Substitutions in a nanobody against ComGF

An arginine on a strand, directly beside a second arginine in a loop, marks this site on ComGF, the competence type IV pilus minor pilin of Staphylococcus simulans. All structures and effects described here come from computation, not experiment.

Target sequence: PLFKSVKTVNKHMDDASLCHYEFFAQDISREIKHIPIDKINVSNRRITLQEDSKQTAYIFSNRKIYKNINSRGNITLIQDISDFKVTKIDDKYLKVEMTLIENEEKYYKVLYL

Starting nanobody: QVQLVETGGGSVQAGDSLTLSCAASERISSDYSVGWYRQVPGKEREPVAALDLFTGFTNYADSVEGRFTISRDNAKNTMYLRMSSLKPEDTAVYYCAAGLLPGYPEDYDYWGQGTQVTVSS

Here is the predicted structure of the unmutated complex.
């Protein structure tokens, strides 16, 4: 029998979790908007934005994404993240892939920046 | 497990230069930052310098900016703090630290045991 077993395909996150994701997405979209791609450094654990004397970093660790400015302390932006992958495409933009966990269910999110 | 060992401390006179080394027992992830902190007895550890190993970004405490330089040698798994124009106020135990989350001492993953720097008038 045909059974759709992927729990994240037709399921919605609750409003609070979605709000936290949207806050992260809006925050990084705002910070990155005017930064040239060659001033953006990425790995699967971080996205770092360089402006003159200001460095902003988004760091994936401990199932959370932290925001850090100038290496001076860390603020949690979103938690319950099981996976985080960043790809720089054609030296033009970023593809950010995340897996969010809510009530033991997985939700896959893609953000293009 | 990464072990950090500071060397290069000692006694010098005001105006002298001294270079501290922080050797890591194995290669530190390029996603990490390295920080130098110092502590005077009876006070909290205070930040001195930080280096983002991924981007090369550096950050210094106001009291040492222009006089101290943090750097690295990837081939030797060693980070450095070059201290010039030393003042008696720089007298402290200097610690190196490494981790993915820089800034606050409690967020670093690894710490060294410290090395004494004493600057005489």
């Amino acid at each position: 029998p045909l059974f759709k077993s992927v729990k994240t395909v037709n399921k919605h996150m609750d409003d609070a979790s979605l709000c936290h994701y949207e806050f992260f997405a809006q925050d990084i979209s705002r910070e990155i908007k005017h930064i040239p791609i060659d001033k953006i450094n990425v790995s699967n654990r971080r996205i770092t934005l360089q402006e003159d004397s200001k460095q902003t970093a988004y760091i994936f660790s401990n199932r959370k994404i932290y925001k850090n400015i100038n290496s001076r302390g860390n603020i949690t932006l979103i938690q319950d993240i099981s996976d985080f992958k960043v790809t720089k495409i054609d030296d033009k933009y970023l593809k950010v892939e995340m897996t969010l966990i809510e009530n033991e269910e997985k939700y896959y999110k893609v953000l293009y920046l | 497990q990464v072990q950090l060992v500071e060397t290069g401390g000692g006694s010098v006179q005001a105006g002298d230069s001294l270079t501290l080394s922080c050797a890591a027992s194995e290669r530190i992830s390029s996603d990490y930052s390295v920080g130098w902190y110092r502590q005077v007895p009876g006070k909290e550890r205070e930040p001195v310098a930080a280096l983002d190993l991924f981007t090369g970004f550096t950050n210094y405490a106001d009291s040492v900016e222009g006089r101290f330089t943090i750097s690295r040698d990837n081939a030797k798994n060693t980070m450095y703090l070059r201290m010039s124009s030393l003042k008696p106020e720089d007298t402290a135990v200097y610690y190196c630290a490494a981790g993915l989350l820089p800034g606050y001492p409690e967020d670093y993953d690894y710490w060294g045991q410290g090395t004494q720097v004493t600057v005489s008038s």

Numbering runs sequentially along each chain, not by an antibody scheme. Residues belong to the binder unless marked as the target's. Each variant is made from and compared with the template, the best design so far, which at first is the starting nanobody.

Does the Ser33 to Met variant hold on to the target more tightly?

Result: Seemingly not; its predicted grip loosens. In CDR1, Ser33 only grazes target Ser71. Methionine packs against it, but the hydrogen bonds from Gly103 to target Ser71 and Asp107 to target Asn74 disappear, suggesting that the added bulk displaces CDR3.

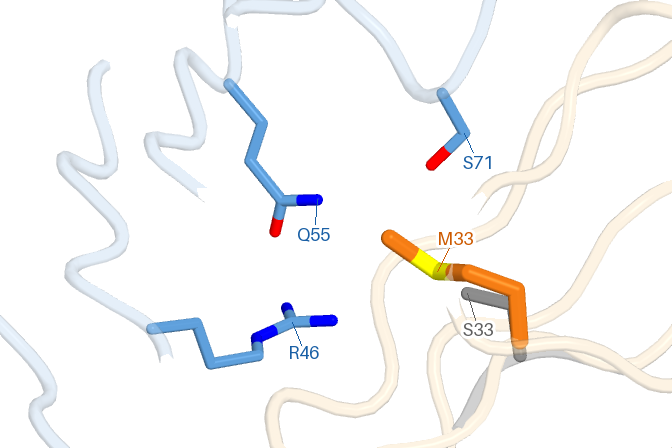
Ser33 to Met, with the old side chain gray, the new one orange, and target Arg46, Gln55 and Ser71 blue. Throughout, dashed lines are the polar contacts of just the one model drawn; a bond that most other predictions lack is treated as absent in the text.

Is Asp52 to Asn a gain, a loss or neutral for binding?

Result: A large predicted loss. Asp52 in CDR2 forms a salt bridge with target Arg46 and a hydrogen bond with target Gln55. The similarly sized but neutral asparagine yields no reliable pose, so the charge probably matters.

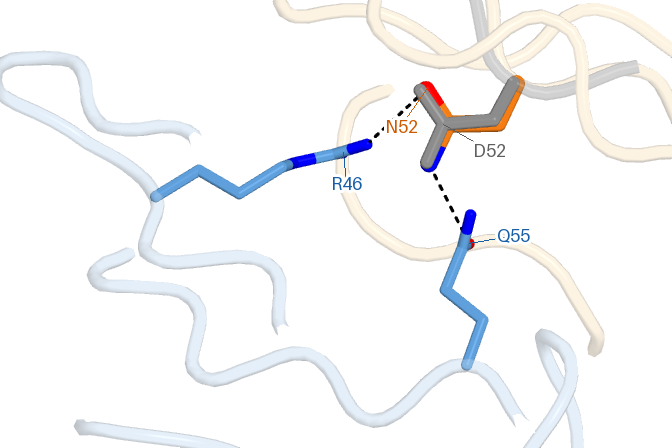
Asp52 to Asn, beside target Arg46 and Gln55.

How do Phe54 to Leu and Phe57 to Tyr together affect binding strength?

Result: Predicted strength decreases. In CDR2, Phe54 rests on target Asn41, Val42 and Arg46, while leucine reaches only the first. Tyr57 keeps the packing on target Gln55 and Asn70 and adds a hydrogen bond to the latter, but Gly103 loses its backbone bond. Neither substitution can be blamed alone.

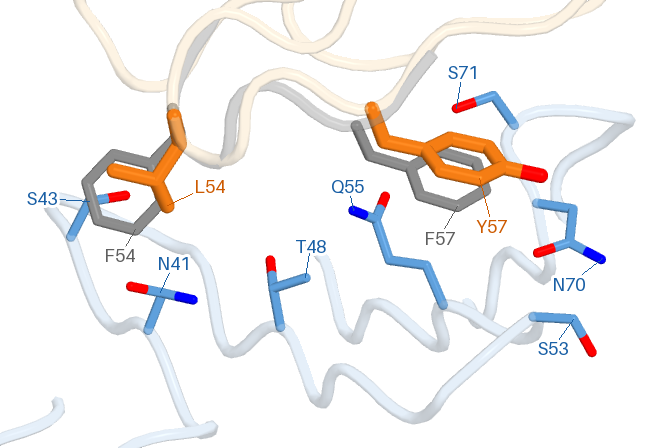
Phe54 to Leu and Phe57 to Tyr, near target Asn41, Gln55 and Asn70.

Does Pro102 to Gln do anything to binding at all?

Result: Yes, it greatly weakens predicted binding. Pro102 in CDR3 lies against target Ser71, and its backbone hydrogen-bonds to target Asn74. The glutamine variant cannot be placed with confidence, perhaps because proline's rigid ring shapes the loop.

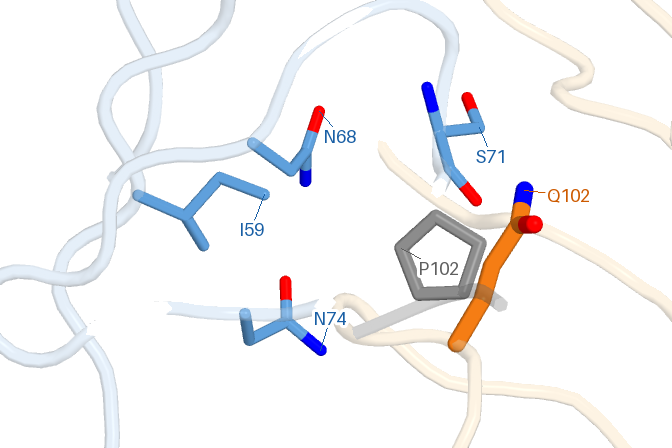
Pro102 to Gln, near target Ser71 and Asn74.

Is Phe57 to Thr with Pro102 to Asn expected to enhance or reduce affinity?

Result: It is expected to reduce it sharply. Two rings that pack against the target are removed, and no dependable pose emerges. Losing proline may be enough, but the two effects are not separated.

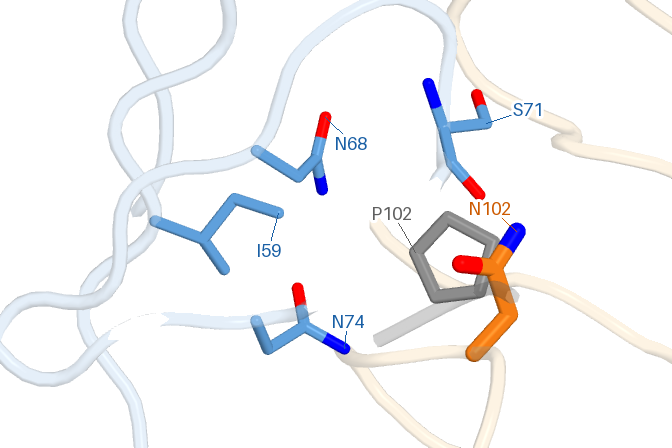
Pro102 to Asn, near target Ile59, Asn68, Ser71 and Asn74.

Does the Phe54 to Trp variant outperform the template at binding?

Result: Yes, it is predicted to, and it becomes the template. The larger ring covers target Asn41, Val42 and Ser43, the last in place of Arg46. Pro102 gains a backbone hydrogen bond to target Asn68, while Thr55 leaves target Asn41. Broader aromatic cover of the strand plausibly explains the gain.

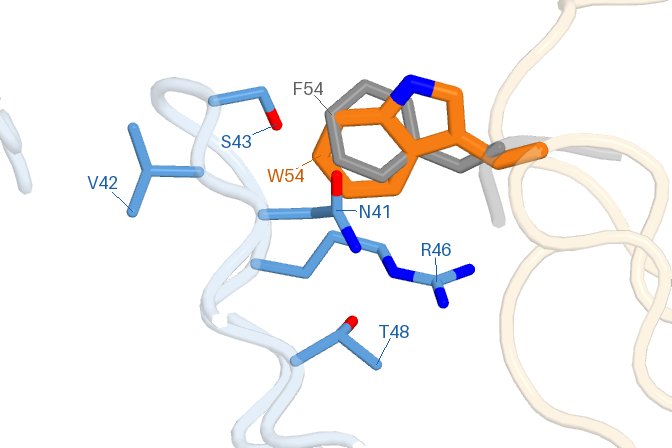
Phe54 to Trp, beside target Asn41, Val42, Ser43 and Arg46.

Does the Pro102 to Arg variant grip the target more tightly?

Result: Seemingly not; its modelled grip loosens greatly. Arginine retains proline's contacts and adds a hydrogen bond to target Gln55, but brings positive charge near target Arg46. Repulsion may compound the loss of rigidity common to all the proline replacements.

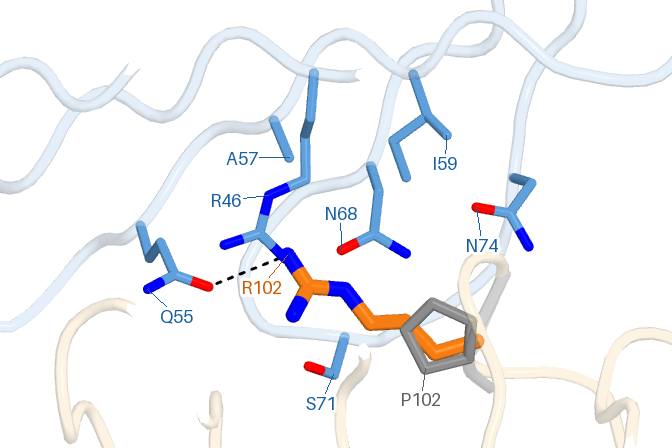
Pro102 to Arg, near target Arg46, Gln55 and Ser71.

Does Asp107 to Ser count as a gain, a loss or neutral?

Result: A large loss in computed binding. Asp107 in CDR3 hydrogen-bonds to target Asn74, whereas the shorter serine finds no lasting partner. Pro102 also loses its bond to target Asn68, hinting that aspartate helps seat the loop.

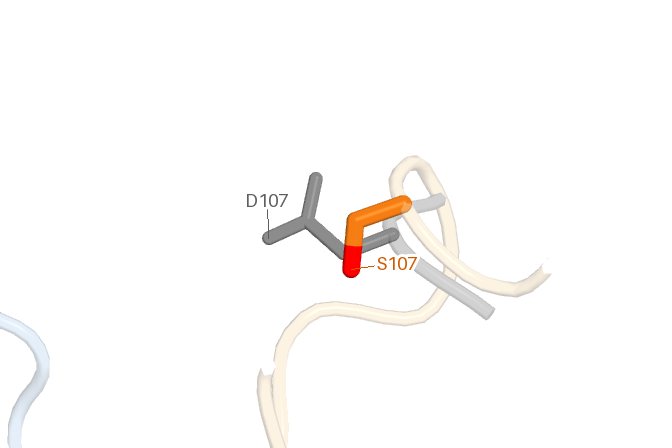
Asp107 to Ser, with the old binder laid onto the new pose and no target residue close enough to draw.

What is the impact of Asp31 to Glu on binding strength?

Result: Predicted strength increases, and Glu31 is carried forward. This CDR1 position keeps its salt bridge to target Arg45 and backbone hydrogen bond to target Arg46. Glutamate, probably through its longer reach, also packs against target Arg45 and hydrogen-bonds to target Ser43. Asn59 gains a bond to target Arg72.

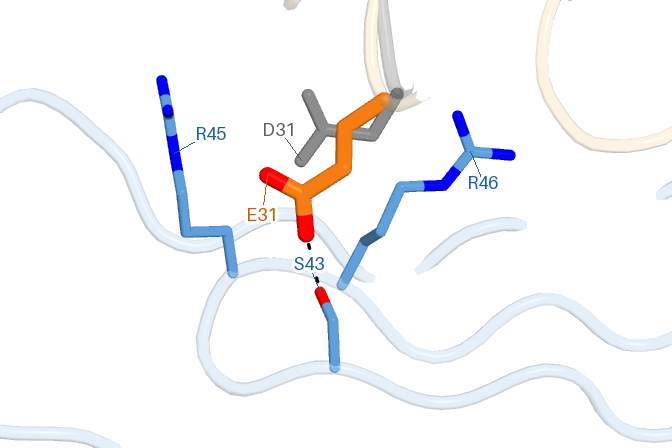
Asp31 to Glu, beside target Ser43, Arg45 and Arg46.

Do Ser29 to Asp and Tyr108 to Arg together change binding at all?

Result: Yes, they strengthen predicted binding, and both enter the template. In CDR1, Ser29 has no stable contact at this stage, while aspartate gives target Arg45 a second salt bridge. Position 108 in CDR3 has no steady partner before or after. Elsewhere, the Tyr60 backbone bonds to target Arg72 and Leu100 meets target Arg46, as Asn59 and Pro102 each lose a bond. The bridge is a plausible cause, but is not tested alone.

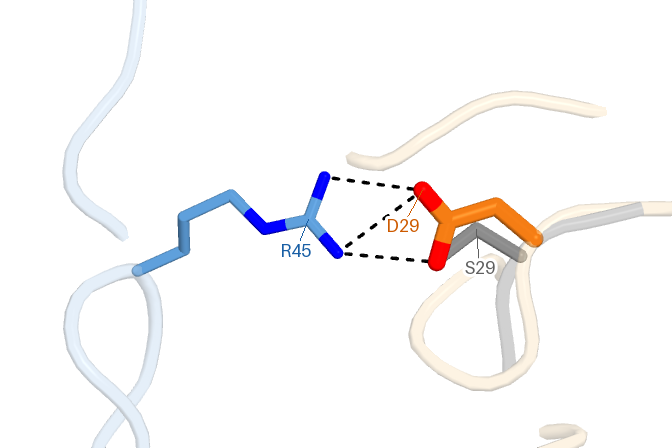
Ser29 to Asp, beside target Arg45.

Is Phe57 to Ser expected to be affinity-enhancing or affinity-reducing?

Result: Expected to be reducing. Phenylalanine lies across target Gln55 and Asn70, while serine, apparently too small, only brushes the former. Asp52 also loses its hydrogen bond to that glutamine.

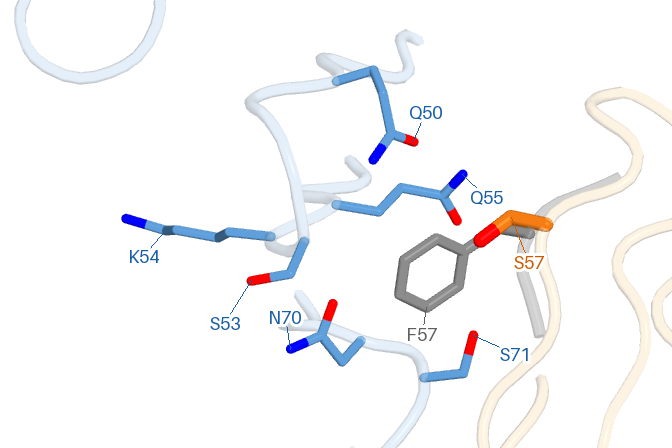
Phe57 to Ser, near target Gln55 and Asn70.

Does the Glu31 to Asp variant bind better than the template?

Result: No, it is predicted to underperform by a wide margin. The salt bridge survives, but the bond to target Ser43 and packing on target Arg45 go. Asp31 now leans on target Arg46, which Leu100 leaves. Length again seems to matter, even with Asp29 present.

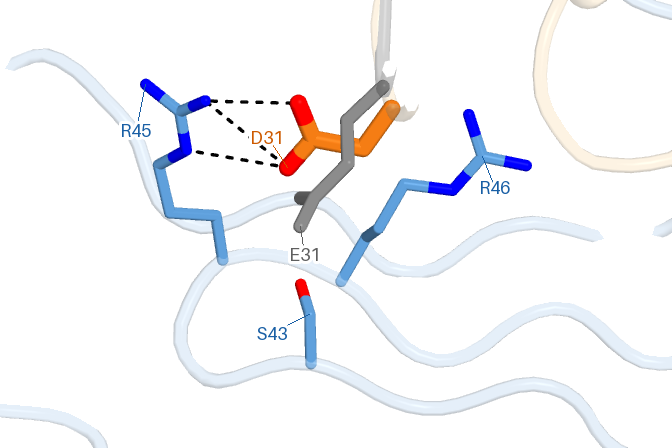
Glu31 to Asp, beside target Ser43, Arg45 and Arg46.

Does Gly103 to Asp tighten the hold on the target?

Result: Seemingly not; the predicted hold is far looser. Aspartate packs against target Arg72 and bonds to the backbone of target Gly73, but gives up glycine's backbone-to-backbone bond with target Ser71. That close approach by CDR3 may require glycine's small size or flexibility.

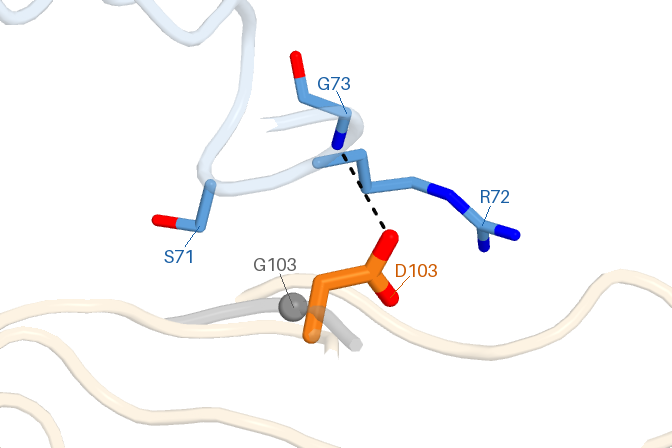
Gly103 to Asp, beside target Ser71, Arg72 and Gly73.

Is Phe57 to Asn a gain, a loss or neutral for binding?

Result: A predicted loss. Asparagine trades the ring's packing for a hydrogen bond to target Gln50. The bonds from Asp52 to target Gln55 and Asn59 to the backbone of target Asn70 vanish. As with serine, a small polar group seems a poor substitute for a broad ring.

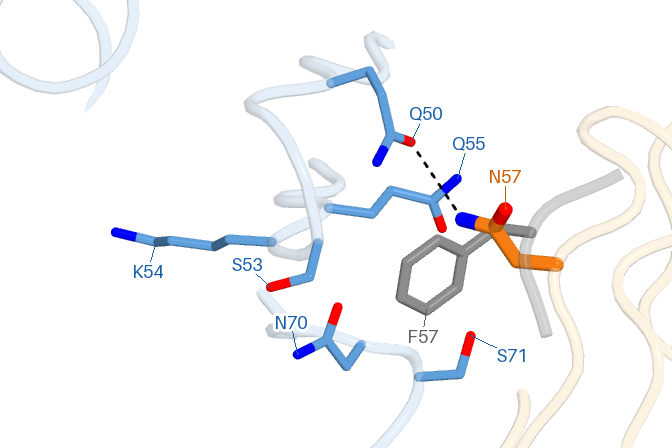
Phe57 to Asn, near target Gln50, Gln55 and Asn70.

What does Thr55 to Phe do to binding strength?

Result: Computed strength decreases steeply. Thr55 in CDR2 sits against target Thr48 and Gln55, hydrogen-bonding to the latter. Phenylalanine spreads over target Lys39, Ile40, Asn41, Thr48 and Gln50 but lacks that bond, and both Trp54 and Leu100 lose the packing they have on target Arg46 in the template. Wider contact apparently cannot repay these losses.

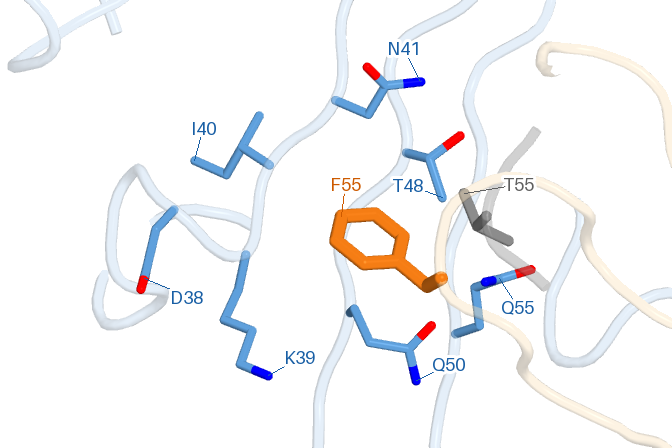
Thr55 to Phe, near target Lys39, Ile40, Asn41, Thr48, Gln50 and Gln55.

Does Asn59 to Tyr do anything to binding?

Result: Not really; it is predicted to be neutral, and Asn59 stays. This CDR2 position swaps a hydrogen bond to the backbone of target Asn70 for packing on target Arg72, which loses its bond from Tyr60. The changes may cancel.

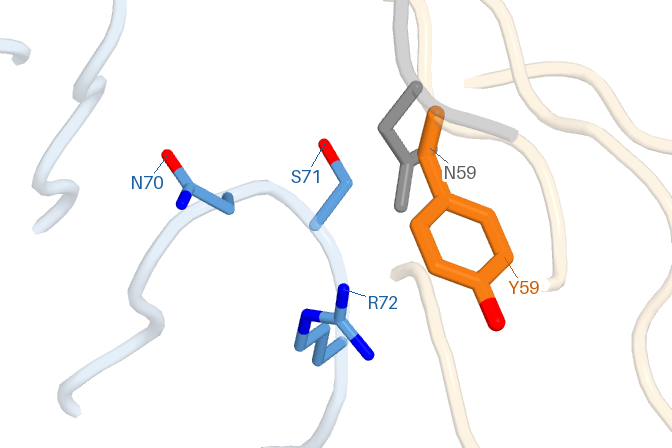
Asn59 to Tyr, beside target Asn70, Ser71 and Arg72.

Is Asp52 to Pro expected to raise or lower affinity?

Result: It is expected to lower it greatly. Proline cannot reproduce aspartate's links to target Arg46 and Gln55, and the pose becomes uncertain. As with asparagine, the missing charge is a likely cause, possibly joined here by backbone strain.

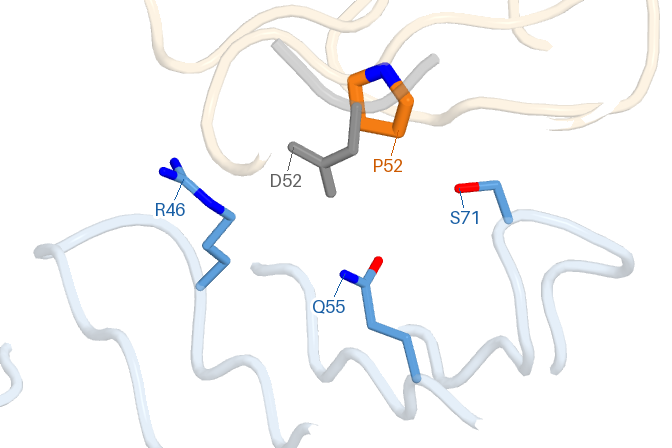
Asp52 to Pro, near target Arg46, Gln55 and Ser71.

Does the Tyr104 to Phe variant outperform the template?

Result: No, they are predicted to bind alike, and Tyr104 stays. Either ring at this CDR3 position rests on target Gly73, suggesting that the hydroxyl adds little.

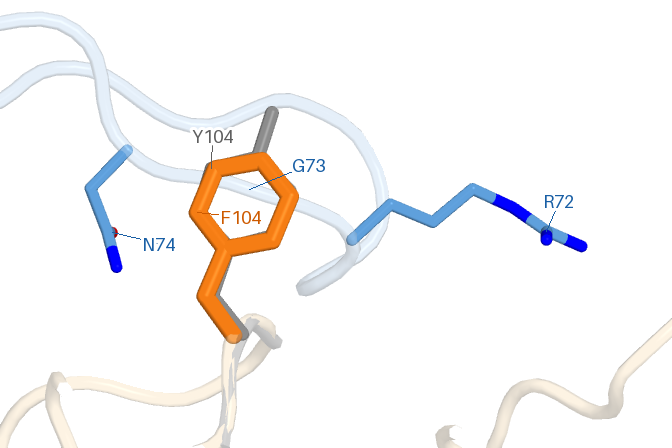
Tyr104 to Phe, beside target Arg72, Gly73 and Asn74.

The best design carries Ser29 to Asp, Asp31 to Glu, Phe54 to Trp and Tyr108 to Arg. It is predicted to bind far better than the start, with a confidently modelled interface.

Final sequence: QVQLVETGGGSVQAGDSLTLSCAASERIDSEYSVGWYRQVPGKEREPVAALDLWTGFTNYADSVEGRFTISRDNAKNTMYLRMSSLKPEDTAVYYCAAGLLPGYPEDRDYWGQGTQVTVSS

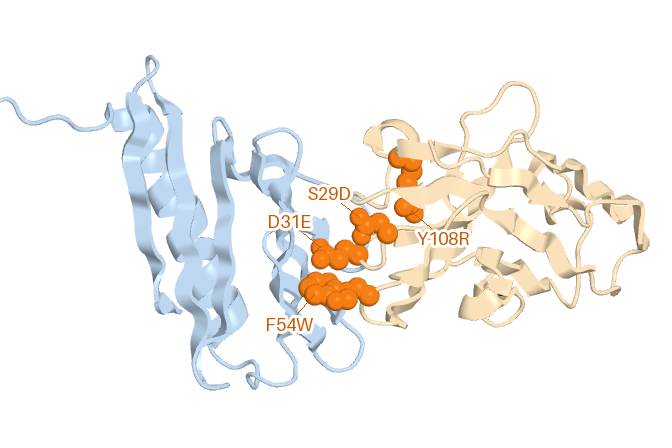
The final complex, with the target pale blue, the binder pale orange and the substituted side chains as orange spheres.

The predictions favor acidic side chains facing the target's neighboring arginines: Asp52 for target Arg46, and the longer Glu31 for target Arg45, probably helped by Asp29. In CDR2 they favor tryptophan at 54 over the strand, a small hydrogen-bonding threonine at 55, and phenylalanine at 57 across target Gln55 and Asn70. In CDR3 they favor keeping Pro102, Gly103 and Asp107 against the target loop from Ser71 to Asn74, while positions 59 and 104 each tolerate the aromatic replacement tried. They disfavor removing the charge at 52, the ring at 57 or the proline at 102, and adding bulk at 33, 55 or 103, even when the new side chain makes contacts of its own.